Engineer: The target is a bacterial YheU family protein, possibly just one domain of it, and the design is an 81-residue minibinder.

Target sequence: MSEIDARLIEVPFEQLTPEALQGVLEEYCTRGGYESEISLESRIAEIRRRLAAGQARLVFDPEEGLVNVVERRV

Starting design: MSEEEKIAKREFREFMKALAKSNFTKKQKIKVFQLLIVIYNRFKRKIRKAKDEEEKERLADEGEEHMGRLMEKRAEKFAKQ

How does the binder sit?

Analyst: All structures and binding effects here come from computation, not laboratory measurement. The binder's first helix lays Arg13, Met16, Lys17 and Ala20 against the target's strands and loop from Phe60 to Leu66. On its second helix, Phe33, Gln34, Ile37 and Val38 cover a patch around the target's Leu16, Ala20 and Val24, while Arg42 and Lys44 form salt bridges with target Glu19 and Glu26.

Engineer: Each swap goes into the parent, meaning the best design so far. Binder Ile30 grazes target Ile9, Glu10 and Pro12. Does Ile30 to Gln weaken the interaction?

Analyst: Yes, the predicted interaction is far weaker, with no reliable pose. A polar amide probably suits this largely nonpolar spot poorly.

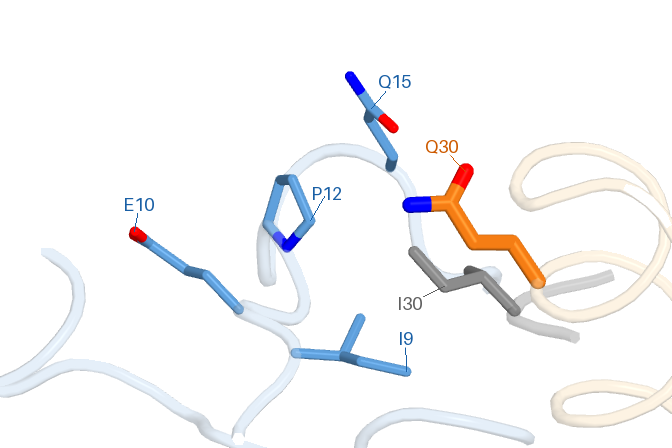
Ile30 to Gln near target Ile9, Glu10, Pro12 and Gln15, with the old side chain gray, the new one orange and target residues blue. Throughout, dashed lines are the polar contacts of just the one model drawn; the text follows the consensus of the predictions, so the two can differ.

Engineer: Binder Arg42 pairs with target Glu19. Does Arg42 to Tyr improve binding, or is it a liability?

Analyst: It's a major predicted liability, and the binder can't be placed confidently. Tyrosine has no positive charge to offer the glutamate, which is the likely cause.

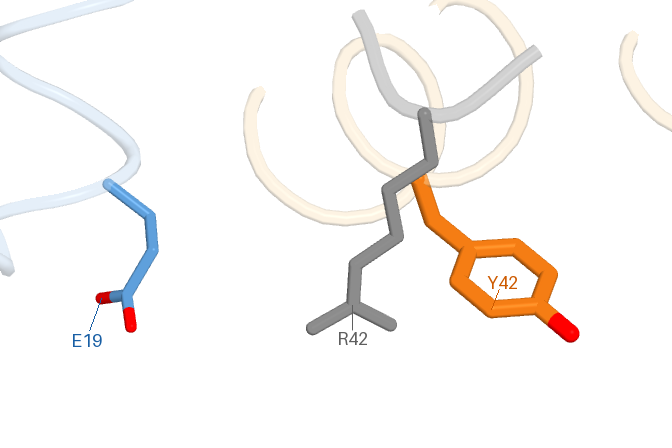
Arg42 to Tyr beside target Glu19.

Engineer: Binder Arg13 rests on target Leu66. Summarise the consequence of Arg13 to Val.

Analyst: Reduced binding is predicted. Valine keeps no stable contact with the target and is probably too short to reach the leucine.

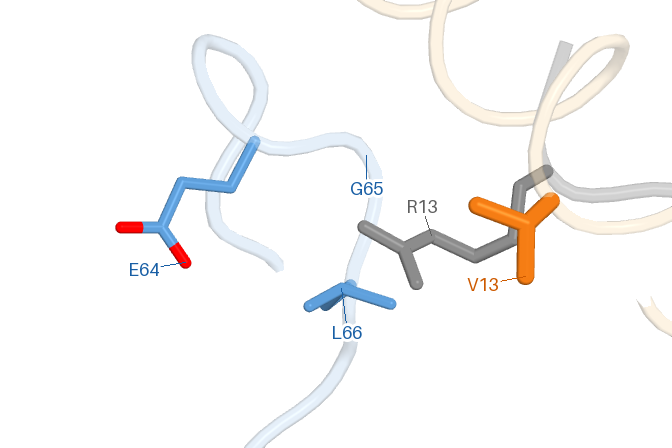
Arg13 to Val near target Glu64, Gly65 and Leu66.

Engineer: I only have budget for designs that improve binding. Does Arg13 to Met, at that same Leu66 contact, qualify?

Analyst: It doesn't; predicted binding goes down. Methionine still lies against target Leu66, so reach alone seems insufficient. Arginine's charge may matter beside the target's acidic loop.

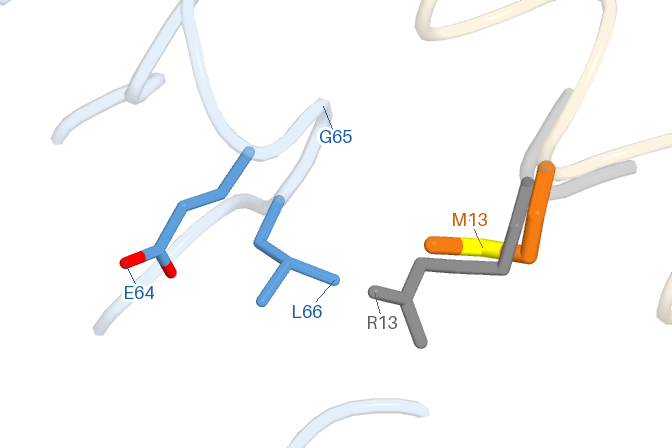
Arg13 to Met near target Glu64, Gly65 and Leu66.

Engineer: Does Arg13 to Phe, again facing target Leu66, weaken the interaction?

Analyst: Yes, severely in the prediction, leaving no trustworthy pose. All three nonpolar replacements lose ground, suggesting this position wants both flexible length and positive charge.

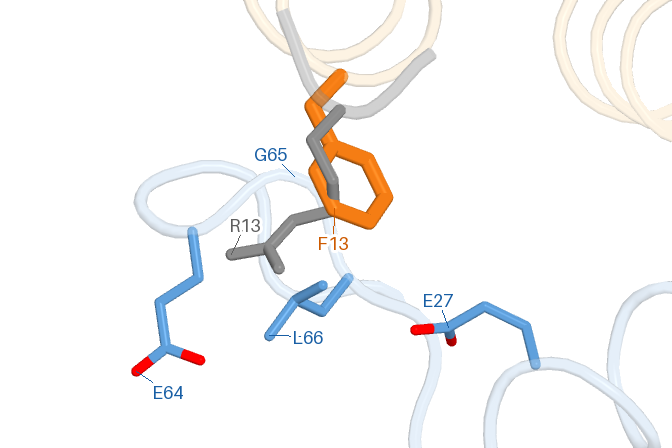
Arg13 to Phe with target Glu27, Glu64, Gly65 and Leu66.

Engineer: Back to binder Ile30 and its light contact with target Ile9, Glu10 and Pro12. Is Ile30 to Leu an improvement or a liability?

Analyst: It improves predicted binding and becomes the parent. Leucine brushes target Val11, Gln15 and Leu16 instead. Unlike glutamine it stays nonpolar, and it favors a helix more than isoleucine does, which may explain a gain from such light contact.

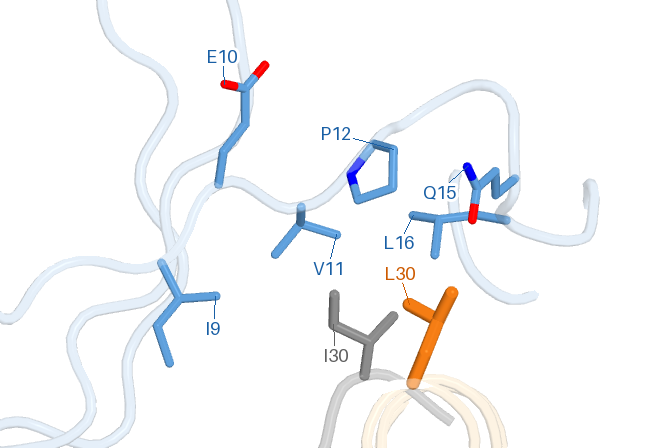
Ile30 to Leu among target Ile9, Val11, Pro12, Gln15 and Leu16.

Engineer: Binder Lys9 hydrogen-bonds to the backbone of target Arg31, close to its like charge, and binder Lys17 lies along target Glu63, Glu64 and Gly65. What follows from Lys9 to Arg together with Lys17 to Ala?

Analyst: Reduced predicted binding. Arg9 only skims target Thr30, and Ala17 only skims Gly65. Both positions give up contact, so neither can be blamed alone.

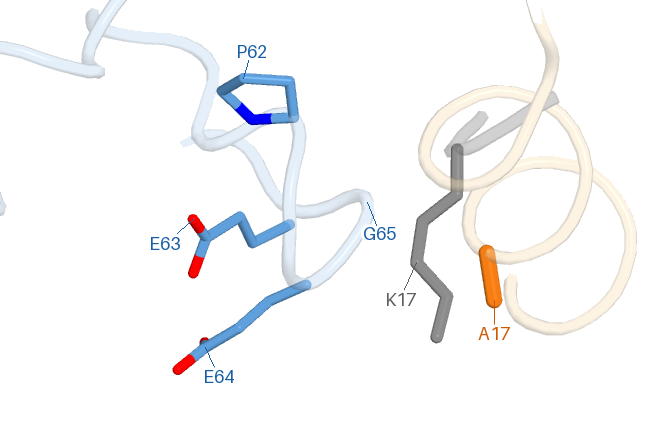
Lys17 to Ala beside target Pro62, Glu63, Glu64 and Gly65.

Engineer: Binder Gln34 sits on target Leu16 and Ala20 and hydrogen-bonds to the backbone of Thr17. Does Gln34 to Arg earn a place in my budget?

Analyst: It doesn't; predicted binding falls steeply. Arginine just grazes target Gln15. Binder Leu30 gains target Ile9, but binder Val38 and Arg42 both lose Glu19. The longer, charged side chain probably can't fit where the amide does.

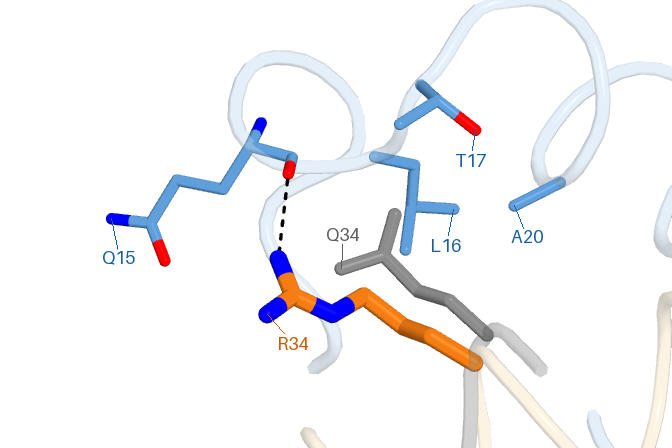
Gln34 to Arg near target Gln15, Leu16, Thr17 and Ala20.

Engineer: Binder Tyr40 lightly touches target Glu27. Does Tyr40 to Trp weaken the interaction?

Analyst: Yes, it's predicted to weaken it. Tryptophan presses more fully on Glu27, and binder Lys9, Arg42 and Lys44 gain contacts, but binder Gln34 leaves target Ala20. That loss may outweigh the gains, though the contacts don't settle it.

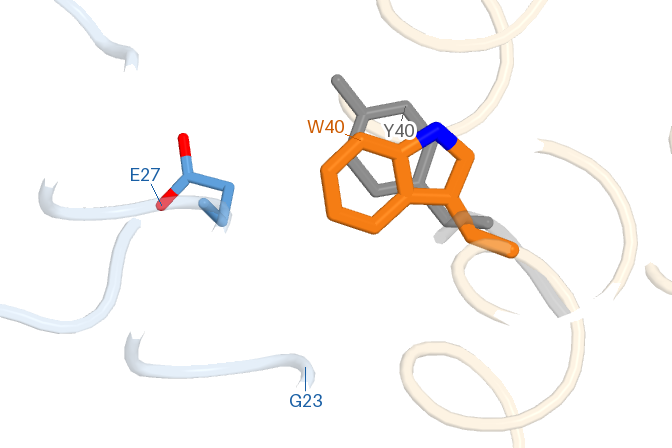
Tyr40 to Trp beside target Gly23 and Glu27.

Engineer: In this parent, binder Lys44 hydrogen-bonds to target Thr30. Does Lys44 to Leu help or hurt?

Analyst: It helps predicted binding, so the parent now carries Leu30 and Leu44. Leucine makes no lasting target contact, so the contacts don't explain the gain. It might steady the binder's own helix.

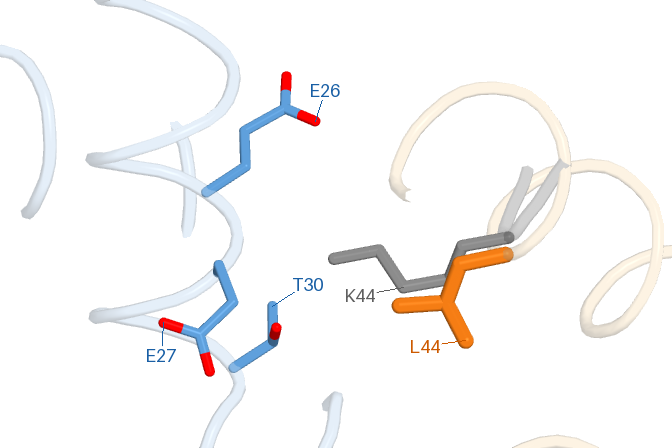
Lys44 to Leu near target Glu26, Glu27 and Thr30.

Engineer: Binder Asn41 lies against target Gly23 and hydrogen-bonds to its backbone. Summarise Asn41 to Ala.

Analyst: Essentially unaltered binding is predicted, and the parent stays. Alanine just brushes target Gly23 and Glu26. The hydrogen bond appears dispensable, or alanine's liking for helices offsets its loss.

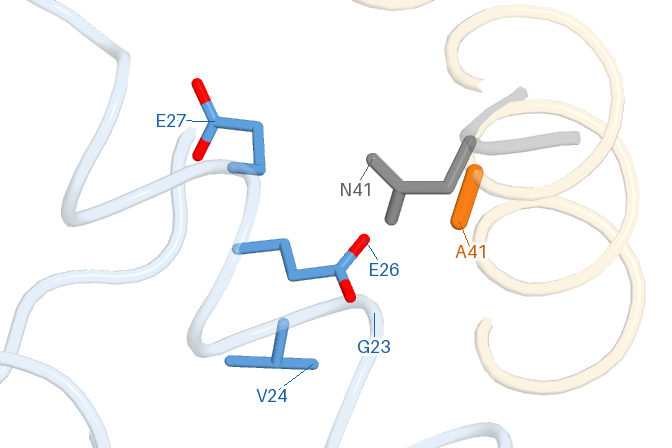
Asn41 to Ala near target Gly23, Val24, Glu26 and Glu27.

Engineer: Binder Arg45 forms a salt bridge with target Glu26. Does Arg45 to Ile qualify as an improvement?

Analyst: It doesn't; predicted binding drops sharply. Isoleucine holds no target contact. Farther off, binder Arg13 loses its hydrogen bond to the target's Glu64 backbone, and binder Lys17 loses Glu63. The salt bridge may help seat the whole binder.

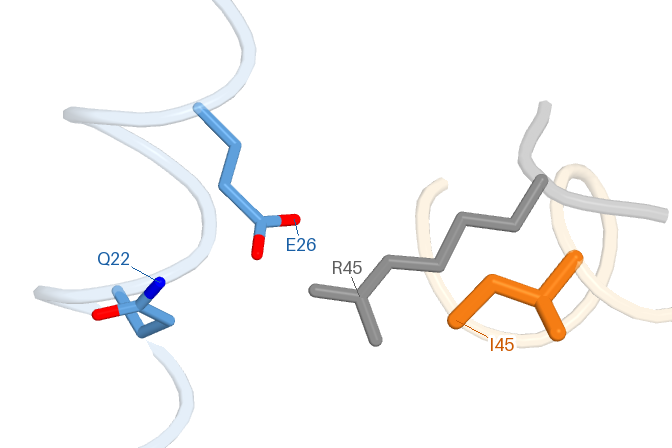
Arg45 to Ile near target Gln22 and Glu26.

Engineer: Binder Met1 grazes target Thr30, and binder Arg48 rests on target Tyr34. Does Met1 to Lys with Arg48 to Gln weaken the interaction?

Analyst: Yes, the modelled interaction weakens. Lys1 still grazes Thr30, while Gln48 lets go of the target. Binder Leu30 and Phe33 gain target Pro12 and Val11 respectively, and binder Lys17 loses Glu63. Losing Tyr34 is a plausible cause, but this pair can't establish it.

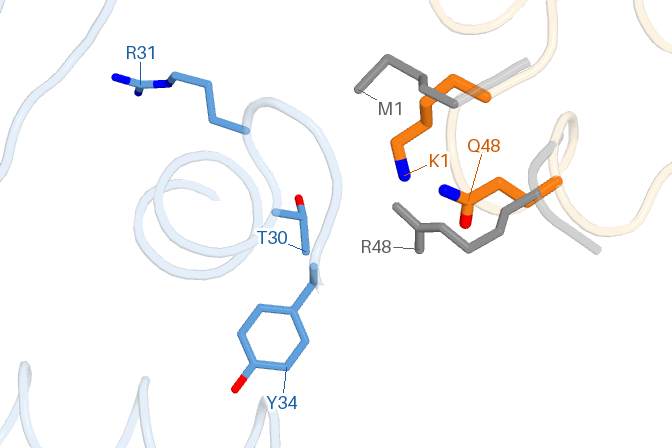
Met1 to Lys and Arg48 to Gln with target Thr30, Arg31 and Tyr34.

Engineer: Binder Phe12 has no consistent target contact. Is Phe12 to Ser a gain or a liability?

Analyst: It's a predicted liability. Serine makes no steady contact either, and binder Arg13 loses its bond to the target's Glu64 backbone. A sizeable nonpolar side chain here may support the helix that presents Arg13.

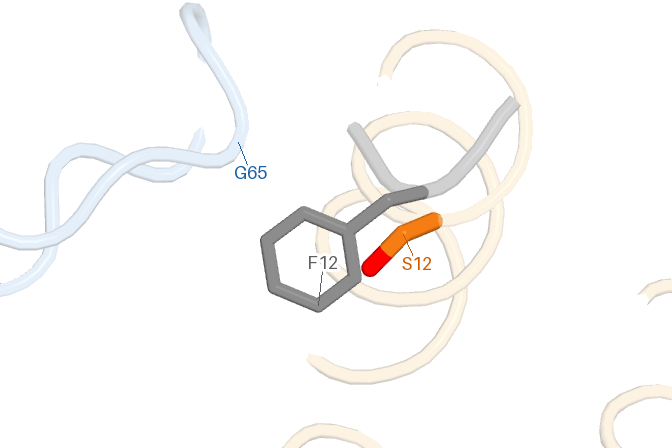
Phe12 to Ser near target Gly65.

Engineer: What is the consequence of Arg48 to Gln alone, at the binder's contact with target Tyr34?

Analyst: Greatly reduced predicted binding. Glutamine loses Tyr34, and binder Arg13 again loses its backbone bond. Arginine's long, flat, charged end probably suits the aromatic ring. The contacts don't explain why the loss is milder with Lys1 present.

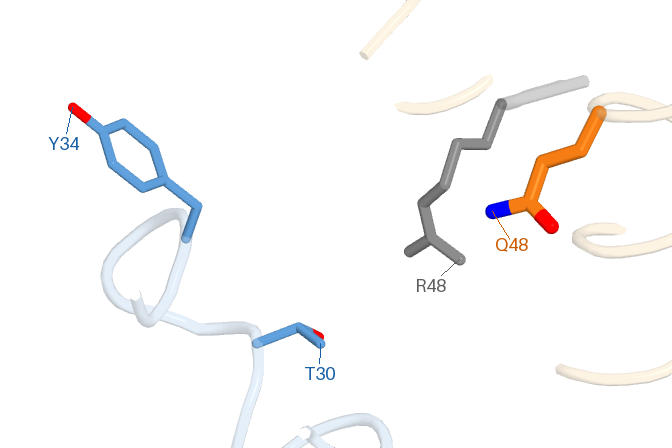
Arg48 to Gln near target Thr30 and Tyr34.

Engineer: Binder Gln34 still covers target Leu16 and Ala20 and bonds to the Thr17 backbone. Is Gln34 to Ser worth my budget?

Analyst: No; predicted binding goes far down. Serine hardly reaches Leu16 and Ala20 and lacks the hydrogen bond. Binder Leu30 gains target Val11, but binder Arg13 and Lys17 lose contacts with the acidic loop. Given the arginine result, glutamine's length and amide both seem to fit this site.

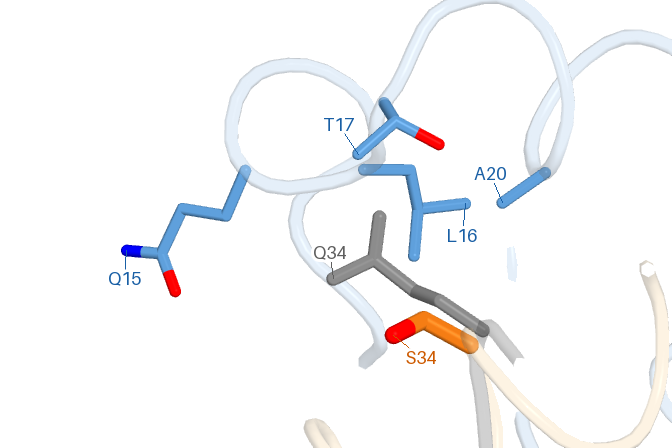
Gln34 to Ser near target Gln15, Leu16, Thr17 and Ala20.

Engineer: Binder Lys17 lies along target Glu63, Glu64 and Gly65. Does Lys17 to Ala by itself weaken the interaction?

Analyst: Yes, greatly in the prediction. Alanine loses touch and the pose shifts. Binder Arg13 loses target Glu64 and Leu66, and binder Ala20 leaves Phe60. New contacts from binder Lys9 to target Thr30, and from binder Lys26 to target Ala6 and Ile9, don't compensate. A long positive side chain probably holds this helix against the acidic loop.

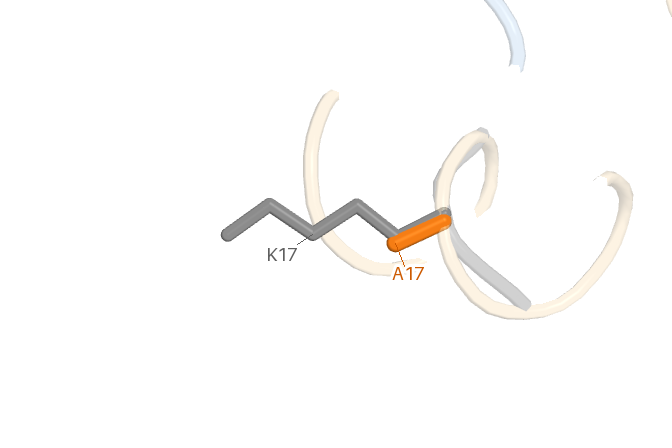
Lys17 to Ala, with the old binder laid onto the new pose and no target residue close enough to draw.

Engineer: Binder Lys9 now skims target Glu27 and Arg31, and binder Phe12 has no steady partner. Does Lys9 to Arg with Phe12 to Met improve binding, or is it a liability?

Analyst: It improves predicted binding, and both swaps join the parent. Arg9 forms a salt bridge with target Glu27 and lies against Arg31 despite their like charges. Met12 also settles on Glu27, perhaps keeping the nonpolar bulk that serine lacks while adding flexibility. The credit belongs to the pair.

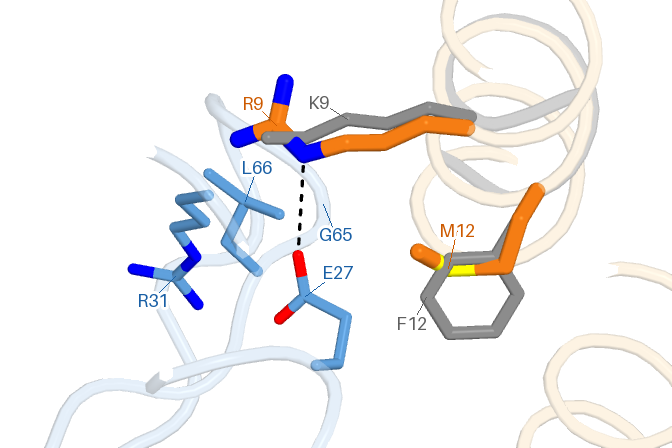
Lys9 to Arg and Phe12 to Met with target Glu27, Arg31, Gly65 and Leu66.

Engineer: Binder Lys17 touches target Glu63 and Glu64, while binder Lys26 has no steady contact in this parent. Summarise Lys17 to Arg with Lys26 to Trp.

Analyst: Predicted binding is about unaltered, so the parent stays. Arg17 keeps both glutamates and bonds to the Glu64 backbone, as binder Arg13 loses that bond and gains Gly65. Trp26 rests on target Ile9 and Pro12, and binder Arg9 trades target Arg31 for hydrogen bonds to Thr30. The gains and losses may simply cancel.

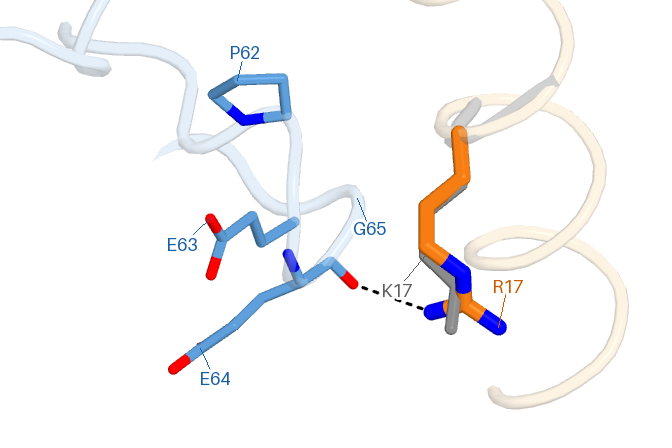
Lys17 to Arg beside target Pro62, Glu63, Glu64 and Gly65.

Engineer: Which design comes out best overall?

Analyst: The one carrying Ile30 to Leu, Lys44 to Leu, Lys9 to Arg and Phe12 to Met. It's predicted to bind far better than the start, with a confidently modelled interface.

Final design: MSEEEKIARREMREFMKALAKSNFTKKQKLKVFQLLIVIYNRFLRKIRKAKDEEEKERLADEGEEHMGRLMEKRAEKFAKQ

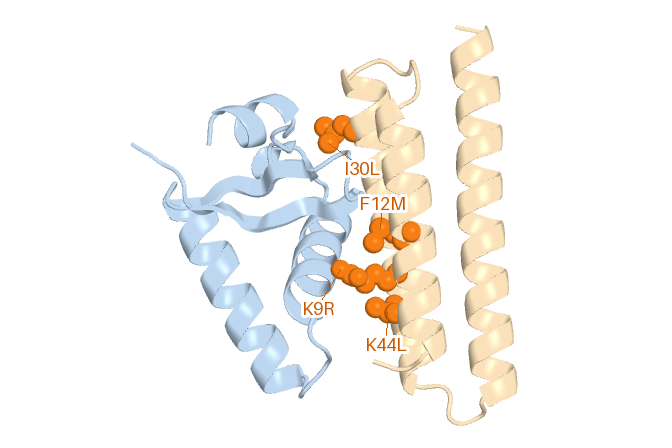
The whole final complex, with the target pale blue, the binder pale orange and side chains that differ from the start as orange spheres.

Engineer: So what does this target want from a binder?

Analyst: The predictions favor a nonpolar center bordered by long, positive side chains. Binder Phe33, Ile37 and Val38 cover the patch around target Leu16, Ala20 and Val24, and binder Met16 and Ala20 cover Phe60, though no swap probes those positions. Binder Gln34 is favored for packing while bonding to the target's Thr17 backbone.

Around that center, they favor binder Arg13 and Lys17 at the Glu63 and Glu64 loop, Arg42 at target Glu19, Arg45 at target Glu26 and Arg48 on target Tyr34. Leucine suits binder positions 30 and 44, and Arg9 with Met12 suits target Glu27, while binder position 41 tolerates alanine.

They disfavor stripping the charge from those bordering residues, replacing binder Gln34 with arginine or serine, and putting glutamine at 30, serine at 12 or tryptophan at 40. Extra contact alone doesn't reliably improve predicted binding.